The target is a bacterial SHSP domain-containing protein.

Target sequence: MDDFDRRILEEFKELERQMGRMLRSSSLSRAIPMTSTSGWQPAVDVYETTEDIIVLMDTAGIEIKHLAITAENKRITVEGRRNLPKRGNVCCIHQLEIEMGYFKRTISFPVSVKFSEPAFSCQNGILEIRLPKENKSCSVP

Starting nanobody, numbered sequentially along the chain: EVQLVESGGGVVQPGGSLRLSCVASRIIFSIRNIAWYRQTPGNQRDWLATIMKGGLKMYADSVKGRFTVSRDNAKNTVYLQMNSLRPEDTALYYCRDKDTNYWGQGTLVTVSS

Here is the predicted structure of the unmutated complex.
């Protein structure tokens, strides 16, 4: 492949990435599958109490046993895959908005936590991860 | 009360693999959070991985991608699959039930040429 062909290929790849970012930022145009090194991103809330950091993640359609969490200092990385049931005999697609496939999300917090003492629950597709803080005080300005 | 017995340790060359087992003696095993730790002489125990009730897995960054934790509730057993072993993985490996703070006796893993 000569240098001209390589540059054209790289320009098409860059355009594809830009289109993917634009489509993900629009609530109306998520019909085209996106190529990304991180995949799609589940929604996350992070709360801090006196005792804990609490991470809530929207894991609807994800089997919790297929999630993996990596802990490092003041952050966790959650990864897994969302697979919806097969849809047999599809002849055309009219709308695609549900994000599926591999995801990986890193969640940071401003304080150190005890990763050896986690608690978790999952209710109605919402995963709660509760991480005890090293210092029991709030980070209030 | 939970009783935990570790097994599967041994001598392995660098780059090799071992699978450790942690067998629990309680009928309600599926509701337990089981964690793996390791310890070298003169040091504190280092947390490696936890498998929680329901199957959620949590890993220390130091072992991500090399170690995999799993459970077989029918056998009351948690496994630690260790791949790409290095000399610094030489340690006494323990499993622990977080809820009772009970420690097993450990199983020795030696990684050497």
């Amino acid at each position: 492949m000569d240098d001209f062909d390589r540059r054209i290929l790289e320009e098409f790849k860059e355009l594809e990435r830009q289109m993917g970012r634009m489509l993900r930022s629009s609530s109306l145009s998520r019909a085209i599958p996106m190529t990304s090194t991180s995949g799609w991103q589940p929604a996350v809330d992070v709360y801090e109490t006196t005792e804990d950091i609490i991470v809530l993640m929207d894991t609807a359609g994800i089997e919790i046993k297929h999630l993996a969490i990596t802990a490092e200092n003041k952050r966790i990385t959650v990864e897994g895959r969302r697979n919806l049931p097969k849809r047999g005999n599809v002849c055309c697609i009219h709308q695609l908005e549900i994000e599926m496939g591999y995801f990986k999300r890193t969640i940071s917090f401003p304080v150190s936590v005890k990763f050896s003492e986690p608690a978790f629950s999952c209710q109605n597709g919402i995963l709660e991860i509760r991480l005890p803080k090293e210092n029991k005080s709030c980070s209030v300005p | 009360e939970v009783q935990l017995v570790e097994s599967g340790g041994g001598v392995v060359q660098p780059g090799g693999s071992l699978r450790l087992s942690c067998v629990a003696s309680r009928i309600i095993f599926s509701i337990r959070n089981i964690a793996w730790y390791r310890q070298t002489p003169g040091n504190q125990r280092d947390w490696l991985a936890t498998i929680m009730k329901g199957g959620l897995k949590m890993y220390a960054d130091s072992v991500k991608g090399r170690f995999t934790v799993s459970r077989d509730n029918a056998k009351n057993t948690v496994y630690l699959q260790m791949n790409s072993l290095r000399p610094e993985d030489t340690a006494l490996y323990y499993c622990r039930d977080k809820d009772t703070n009970y420690w097993g006796q450990g199983t020795l893993v030696t990684v050497s040429s």

All structures and binding outcomes here are predicted by a computational model rather than measured.

The first design makes the changes M52P/K98R to the starting nanobody, which serves as the template. M52, in CDR2, rests against target P118 and F120, while K98, in CDR3, lies against target E117. The pair ranks worse. P52 keeps only the F120 contact, R98 forms a salt bridge with E117, and binder W47 shifts away from target F115. The new charge pair apparently does not offset the disturbance, though the two changes cannot be judged separately here.

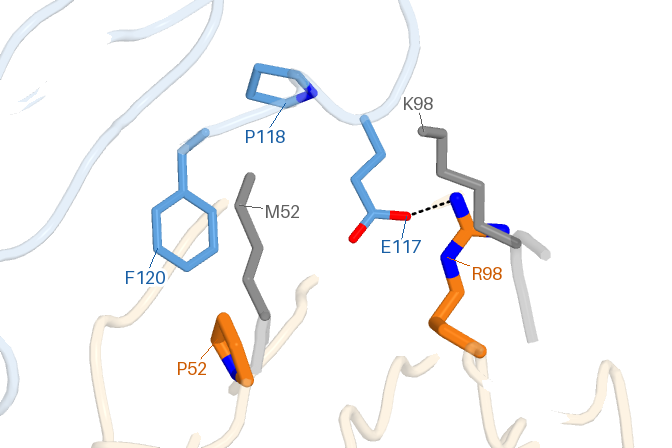
M52P/K98R beside target E117, P118 and F120, with old side chains gray, new ones orange and target residues blue. The close-ups each come from a single predicted structure, whose polar contacts are dashed; the text counts only contacts that most of the models share.

Next, Y59W enlarges a CDR2 residue whose backbone hydrogen-bonds to that of target I69 and A71. The design comes out behind in the prediction. W59 keeps both bonds, but binder K57 loses its hydrogen bond to the backbone of target K65. The larger ring may nudge this segment while adding no contact of its own.

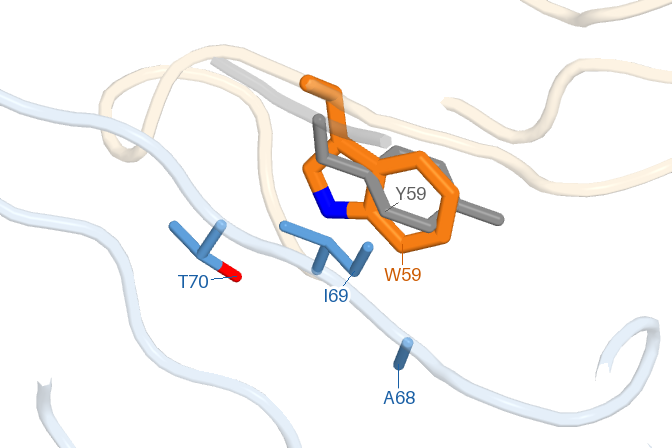
Y59W with target A68, I69 and T70.

M52P now appears alone, replacing the methionine that touches target P118 and F120. It is predicted to weaken binding. Proline again reaches only F120. Binder W47 trades target A71 and F115 for E117 and P118, and binder T50 gains a hydrogen bond to E117. On this template, proline seems to settle the surrounding interface into a poorer fit.

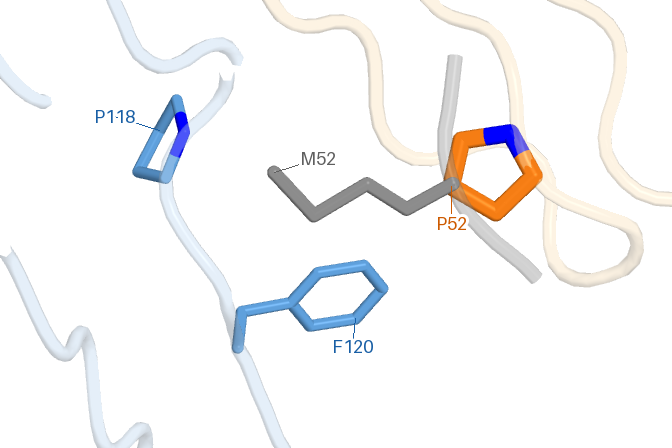
M52P next to target P118 and F120.

K57D reverses the charge of a CDR2 residue that hydrogen-bonds to the target backbone at K65 and I69. This design ranks far worse, and the model cannot place it reliably on the target. A short, negative side chain is probably a poor substitute for lysine near backbone carbonyl oxygens.

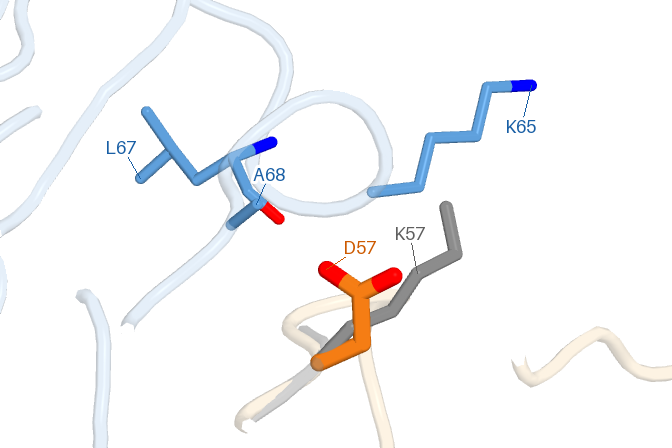
K57D laid onto the template's pose, near target K65, L67 and A68.

One position earlier in CDR2, L56E replaces a leucine nestled among target I64, L67, I69 and F120. The change is predicted to destabilize the complex severely, and no dependable binding mode emerges. All four partners are hydrophobic, so the likely cause is the cost of taking a charged group out of water and burying it among them.

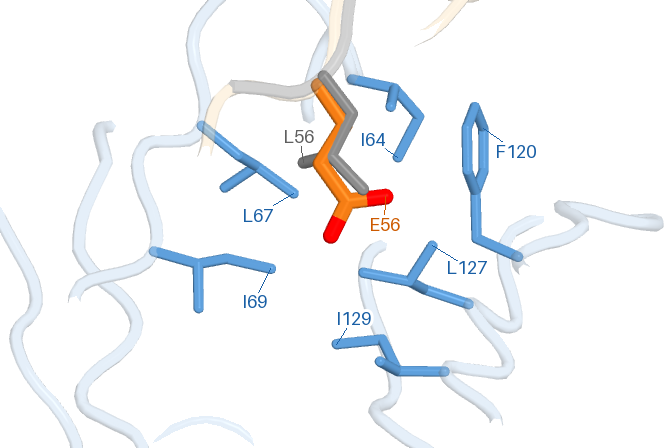
L56E overlaid on the template's pose, among target I64, L67, I69 and F120.

G55N/K98R alters a CDR2 glycine that grazes target K65, along with the lysine beside target E117. The design falls far behind in the prediction. Its placement is uncertain, leaving no contacts to show which change is responsible.

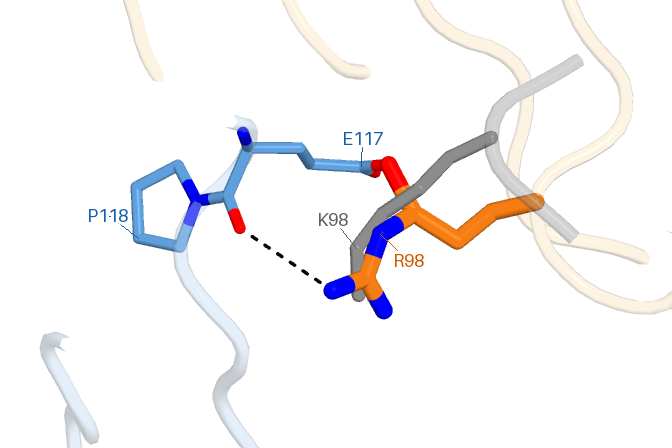
The K98R change with target E117 and P118.

G55K changes only that glycine at the edge of target K65. It ranks far worse. The lysine still only brushes K65, while binder K57 loses its bond to that residue and binder D61 leaves target T70. Glycine allows backbone angles that other residues adopt with difficulty, so the loop may depend on it for its shape.

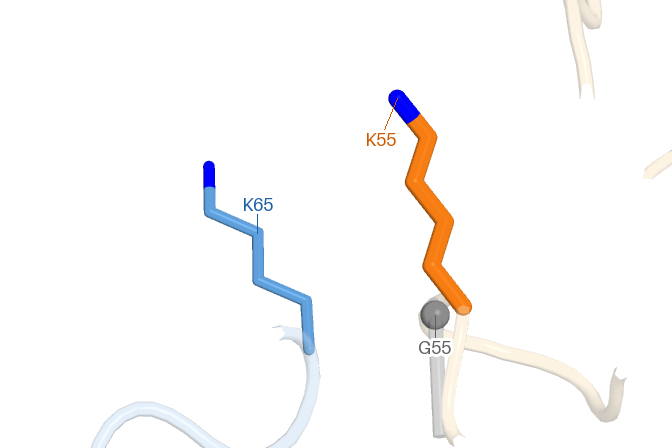
G55K alongside target K65.

M52I/G55N combines two CDR2 changes, at the methionine on target P118 and F120 and the glycine near target K65. Binding is predicted to weaken greatly, and the model finds no convincing arrangement. Loss of the glycine, shared with the previous two designs, is the main suspect.

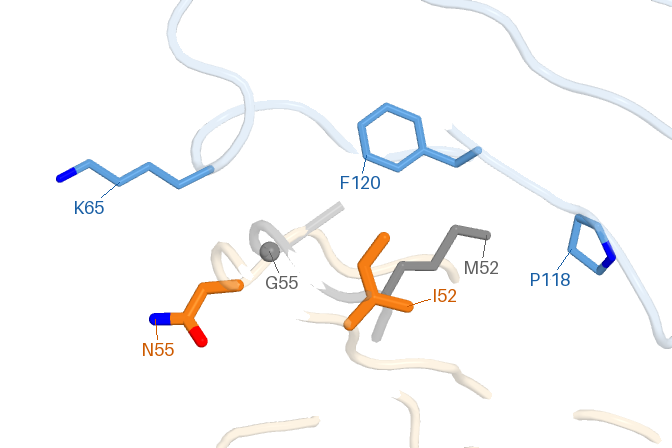
M52I/G55N near target K65, P118 and F120.

In CDR1, N33M replaces an asparagine that has no consistent contact with the target. The change is predicted to stabilize the complex. M33 reaches target F120, and binder R96 and K98 both form salt bridges with target E117, although binder M52 lets go of target P118. A flexible, nonpolar side chain suits an aromatic ring, which plausibly explains the gain. This design becomes the template.

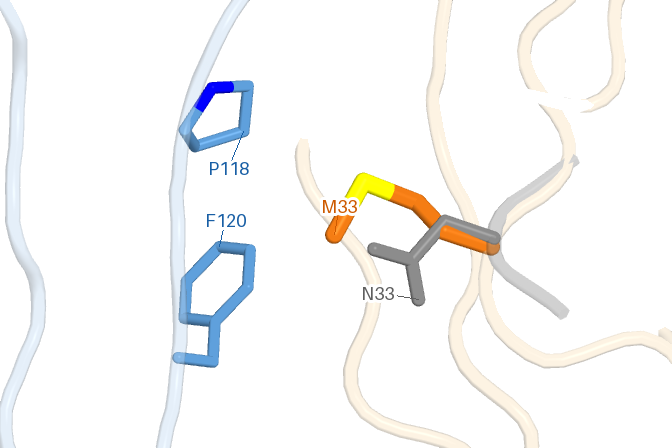
N33M with target P118 and F120.

G54M/G55N replaces two adjacent CDR2 glycines, both skimming target I64 and K65. Against the new template, it ranks far worse. Yet M54 meets target F120, N55 lies against K65, and binder M52 and K53 gain contacts too. These additions do not explain the result; strain from replacing G55 might.

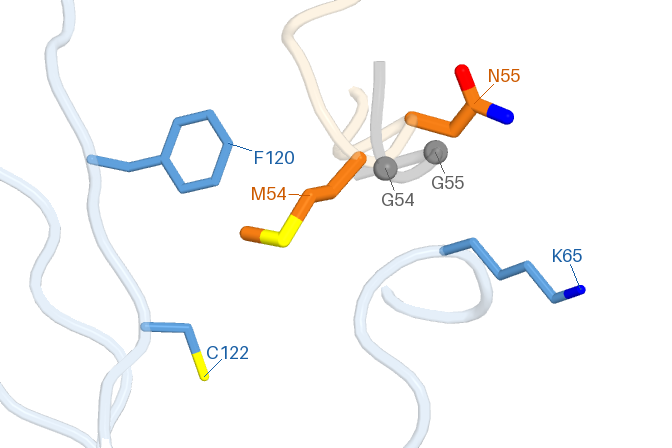
G54M/G55N beside target K65, F120 and C122.

M52P/K98R returns on the template carrying M33, where M52 touches target F120 and K98 pairs with target E117. It comes out far behind in the prediction, with no trustworthy structure to interpret. The same changes carry a larger penalty than before, which suggests that their effect depends on their neighbors.

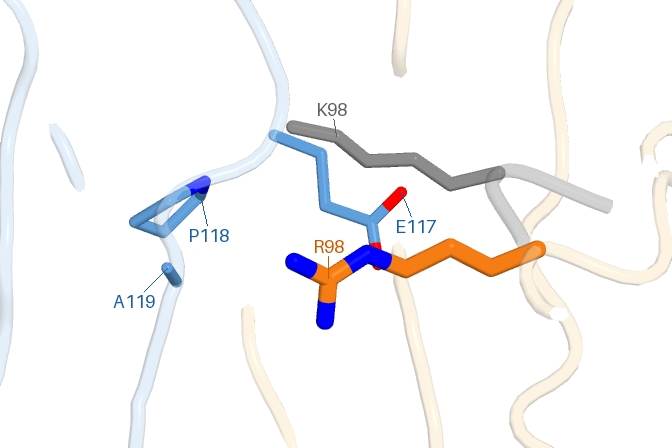
The K98R change near target E117, P118 and A119.

M52I/R96Q changes the methionine on target F120 and a CDR3 arginine that forms a salt bridge with target E117. The design ranks better. I52 stays on F120, while Q96 makes no lasting contact. Binder L56 now reaches target L127, and binder K57 adds a backbone hydrogen bond with target L67. Closer seating of CDR2 may outweigh the lost salt bridge, but neither change can be credited alone. Both join the template.

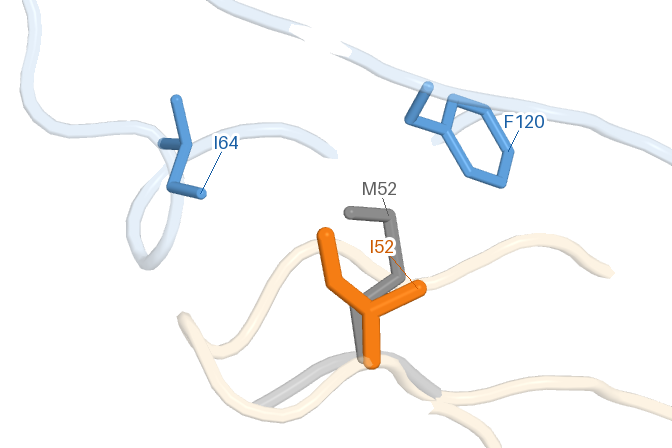
The M52I change with target I64 and F120.

G55N/N101D involves the glycine lightly touching target I64, K65 and L67, plus a CDR3 asparagine with no regular target partner. The pair is predicted to destabilize the complex sharply, and its binding geometry is unresolved. The role of N101D is unknown, but the result again fits a need for glycine at position 55.

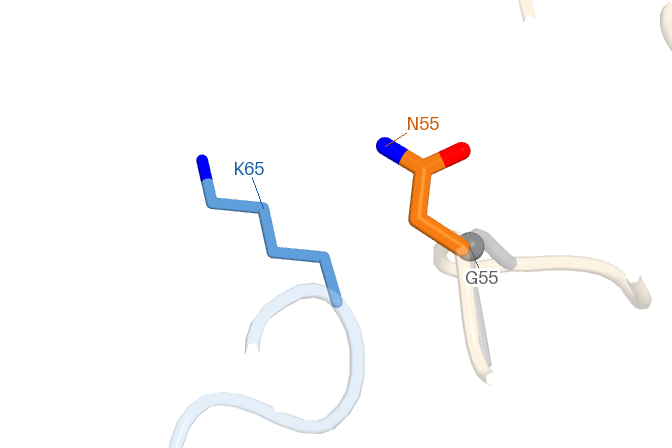
The G55N change next to target K65.

I52P/G54M replaces the isoleucine on target F120 and the glycine at the fringe of target I64 and K65. This combination is predicted to strengthen binding. P52 retains F120, and M54 spreads across target I64, F120 and S121, probably extending the hydrophobic contact. Both residues appeared in earlier designs that ranked worse, but here they occur together, with G55 intact and Q96 present. Their separate contributions are unknown, and both are carried into the template.

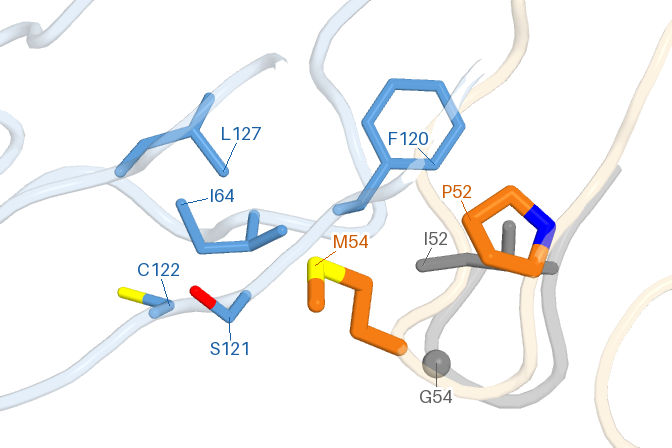
I52P/G54M among target I64, F120, S121, C122 and L127.

P52A/K98L changes the proline on target F120 and the lysine that bonds to both target E117 and the backbone of target S116. The design comes out behind in the prediction. A52 still touches F120, but L98 only grazes S116, and binder K57 loses its backbone bond with target L67. Leucine's side chain cannot replace either of lysine's polar interactions, a likely cost, though alanine may also loosen CDR2.

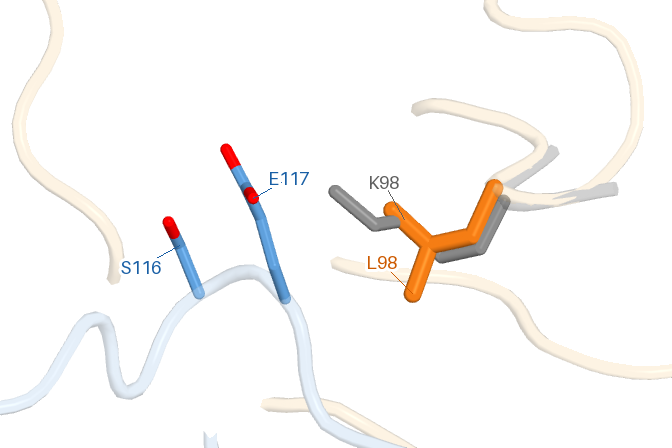
The K98L change beside target S116 and E117.

L56T/K57R alters the leucine enclosed by target I64, L67, I69, F120 and L127, and the lysine bonded to the target backbone at K65, L67 and I69. It ranks far worse, and the model cannot settle on a bound position. Threonine is probably too small and polar for this hydrophobic patch, although arginine may contribute to the loss.

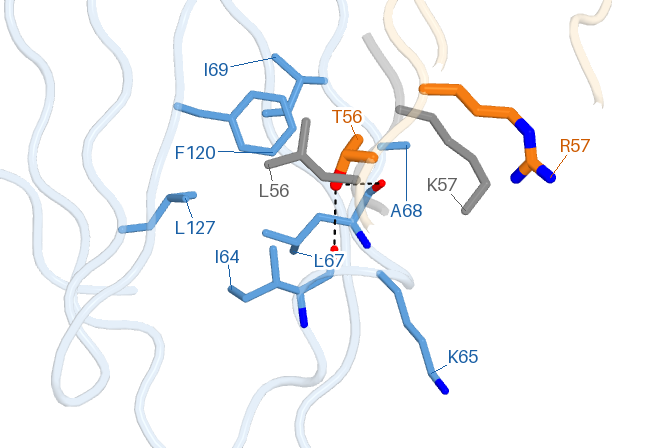
L56T/K57R with target I64, K65, L67, I69, F120 and L127.

The best design overall carries N33M/M52P/G54M/R96Q. It ranks far better than the starting nanobody, and its interface is predicted with confidence.

Final sequence: EVQLVESGGGVVQPGGSLRLSCVASRIIFSIRMIAWYRQTPGNQRDWLATIPKMGLKMYADSVKGRFTVSRDNAKNTVYLQMNSLRPEDTALYYCQDKDTNYWGQGTLVTVSS

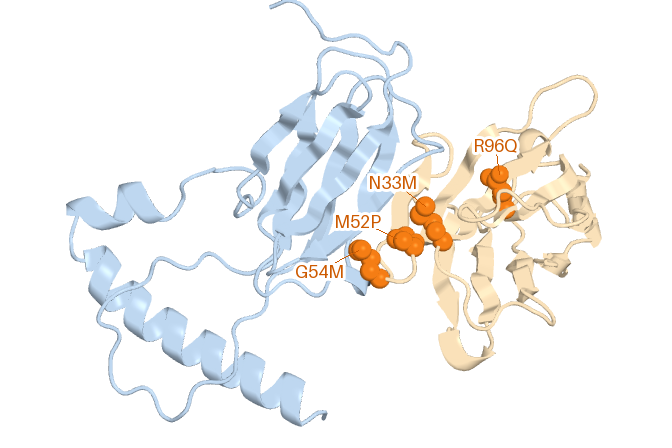
The final complex, with the target pale blue, the binder pale orange and side chains that differ from the start as orange spheres.

The predictions favor a binder that covers the target's hydrophobic surface around I64, L67, I69, F120 and L127 with nonpolar side chains. Binder L56 sits at its center, while M33, P52, M54 and M58 gather around target F120. Of the retained changes, only N33M shows a predicted benefit on its own. Position 52 depends on context, with proline favored only in the design that also has M54 and Q96.

Beside this patch, binder K57, Y59 and D61 pair their backbones with target L67, I69 and A71, and framework W47 covers target A71, F115 and S116. Lysine is favored at binder position 98, where it reaches target S116 and E117, whereas a second salt bridge from position 96 appears dispensable. The predictions argue against replacing binder G55, putting a charged or small polar residue at 56, placing aspartate at 57, or enlarging Y59 to tryptophan.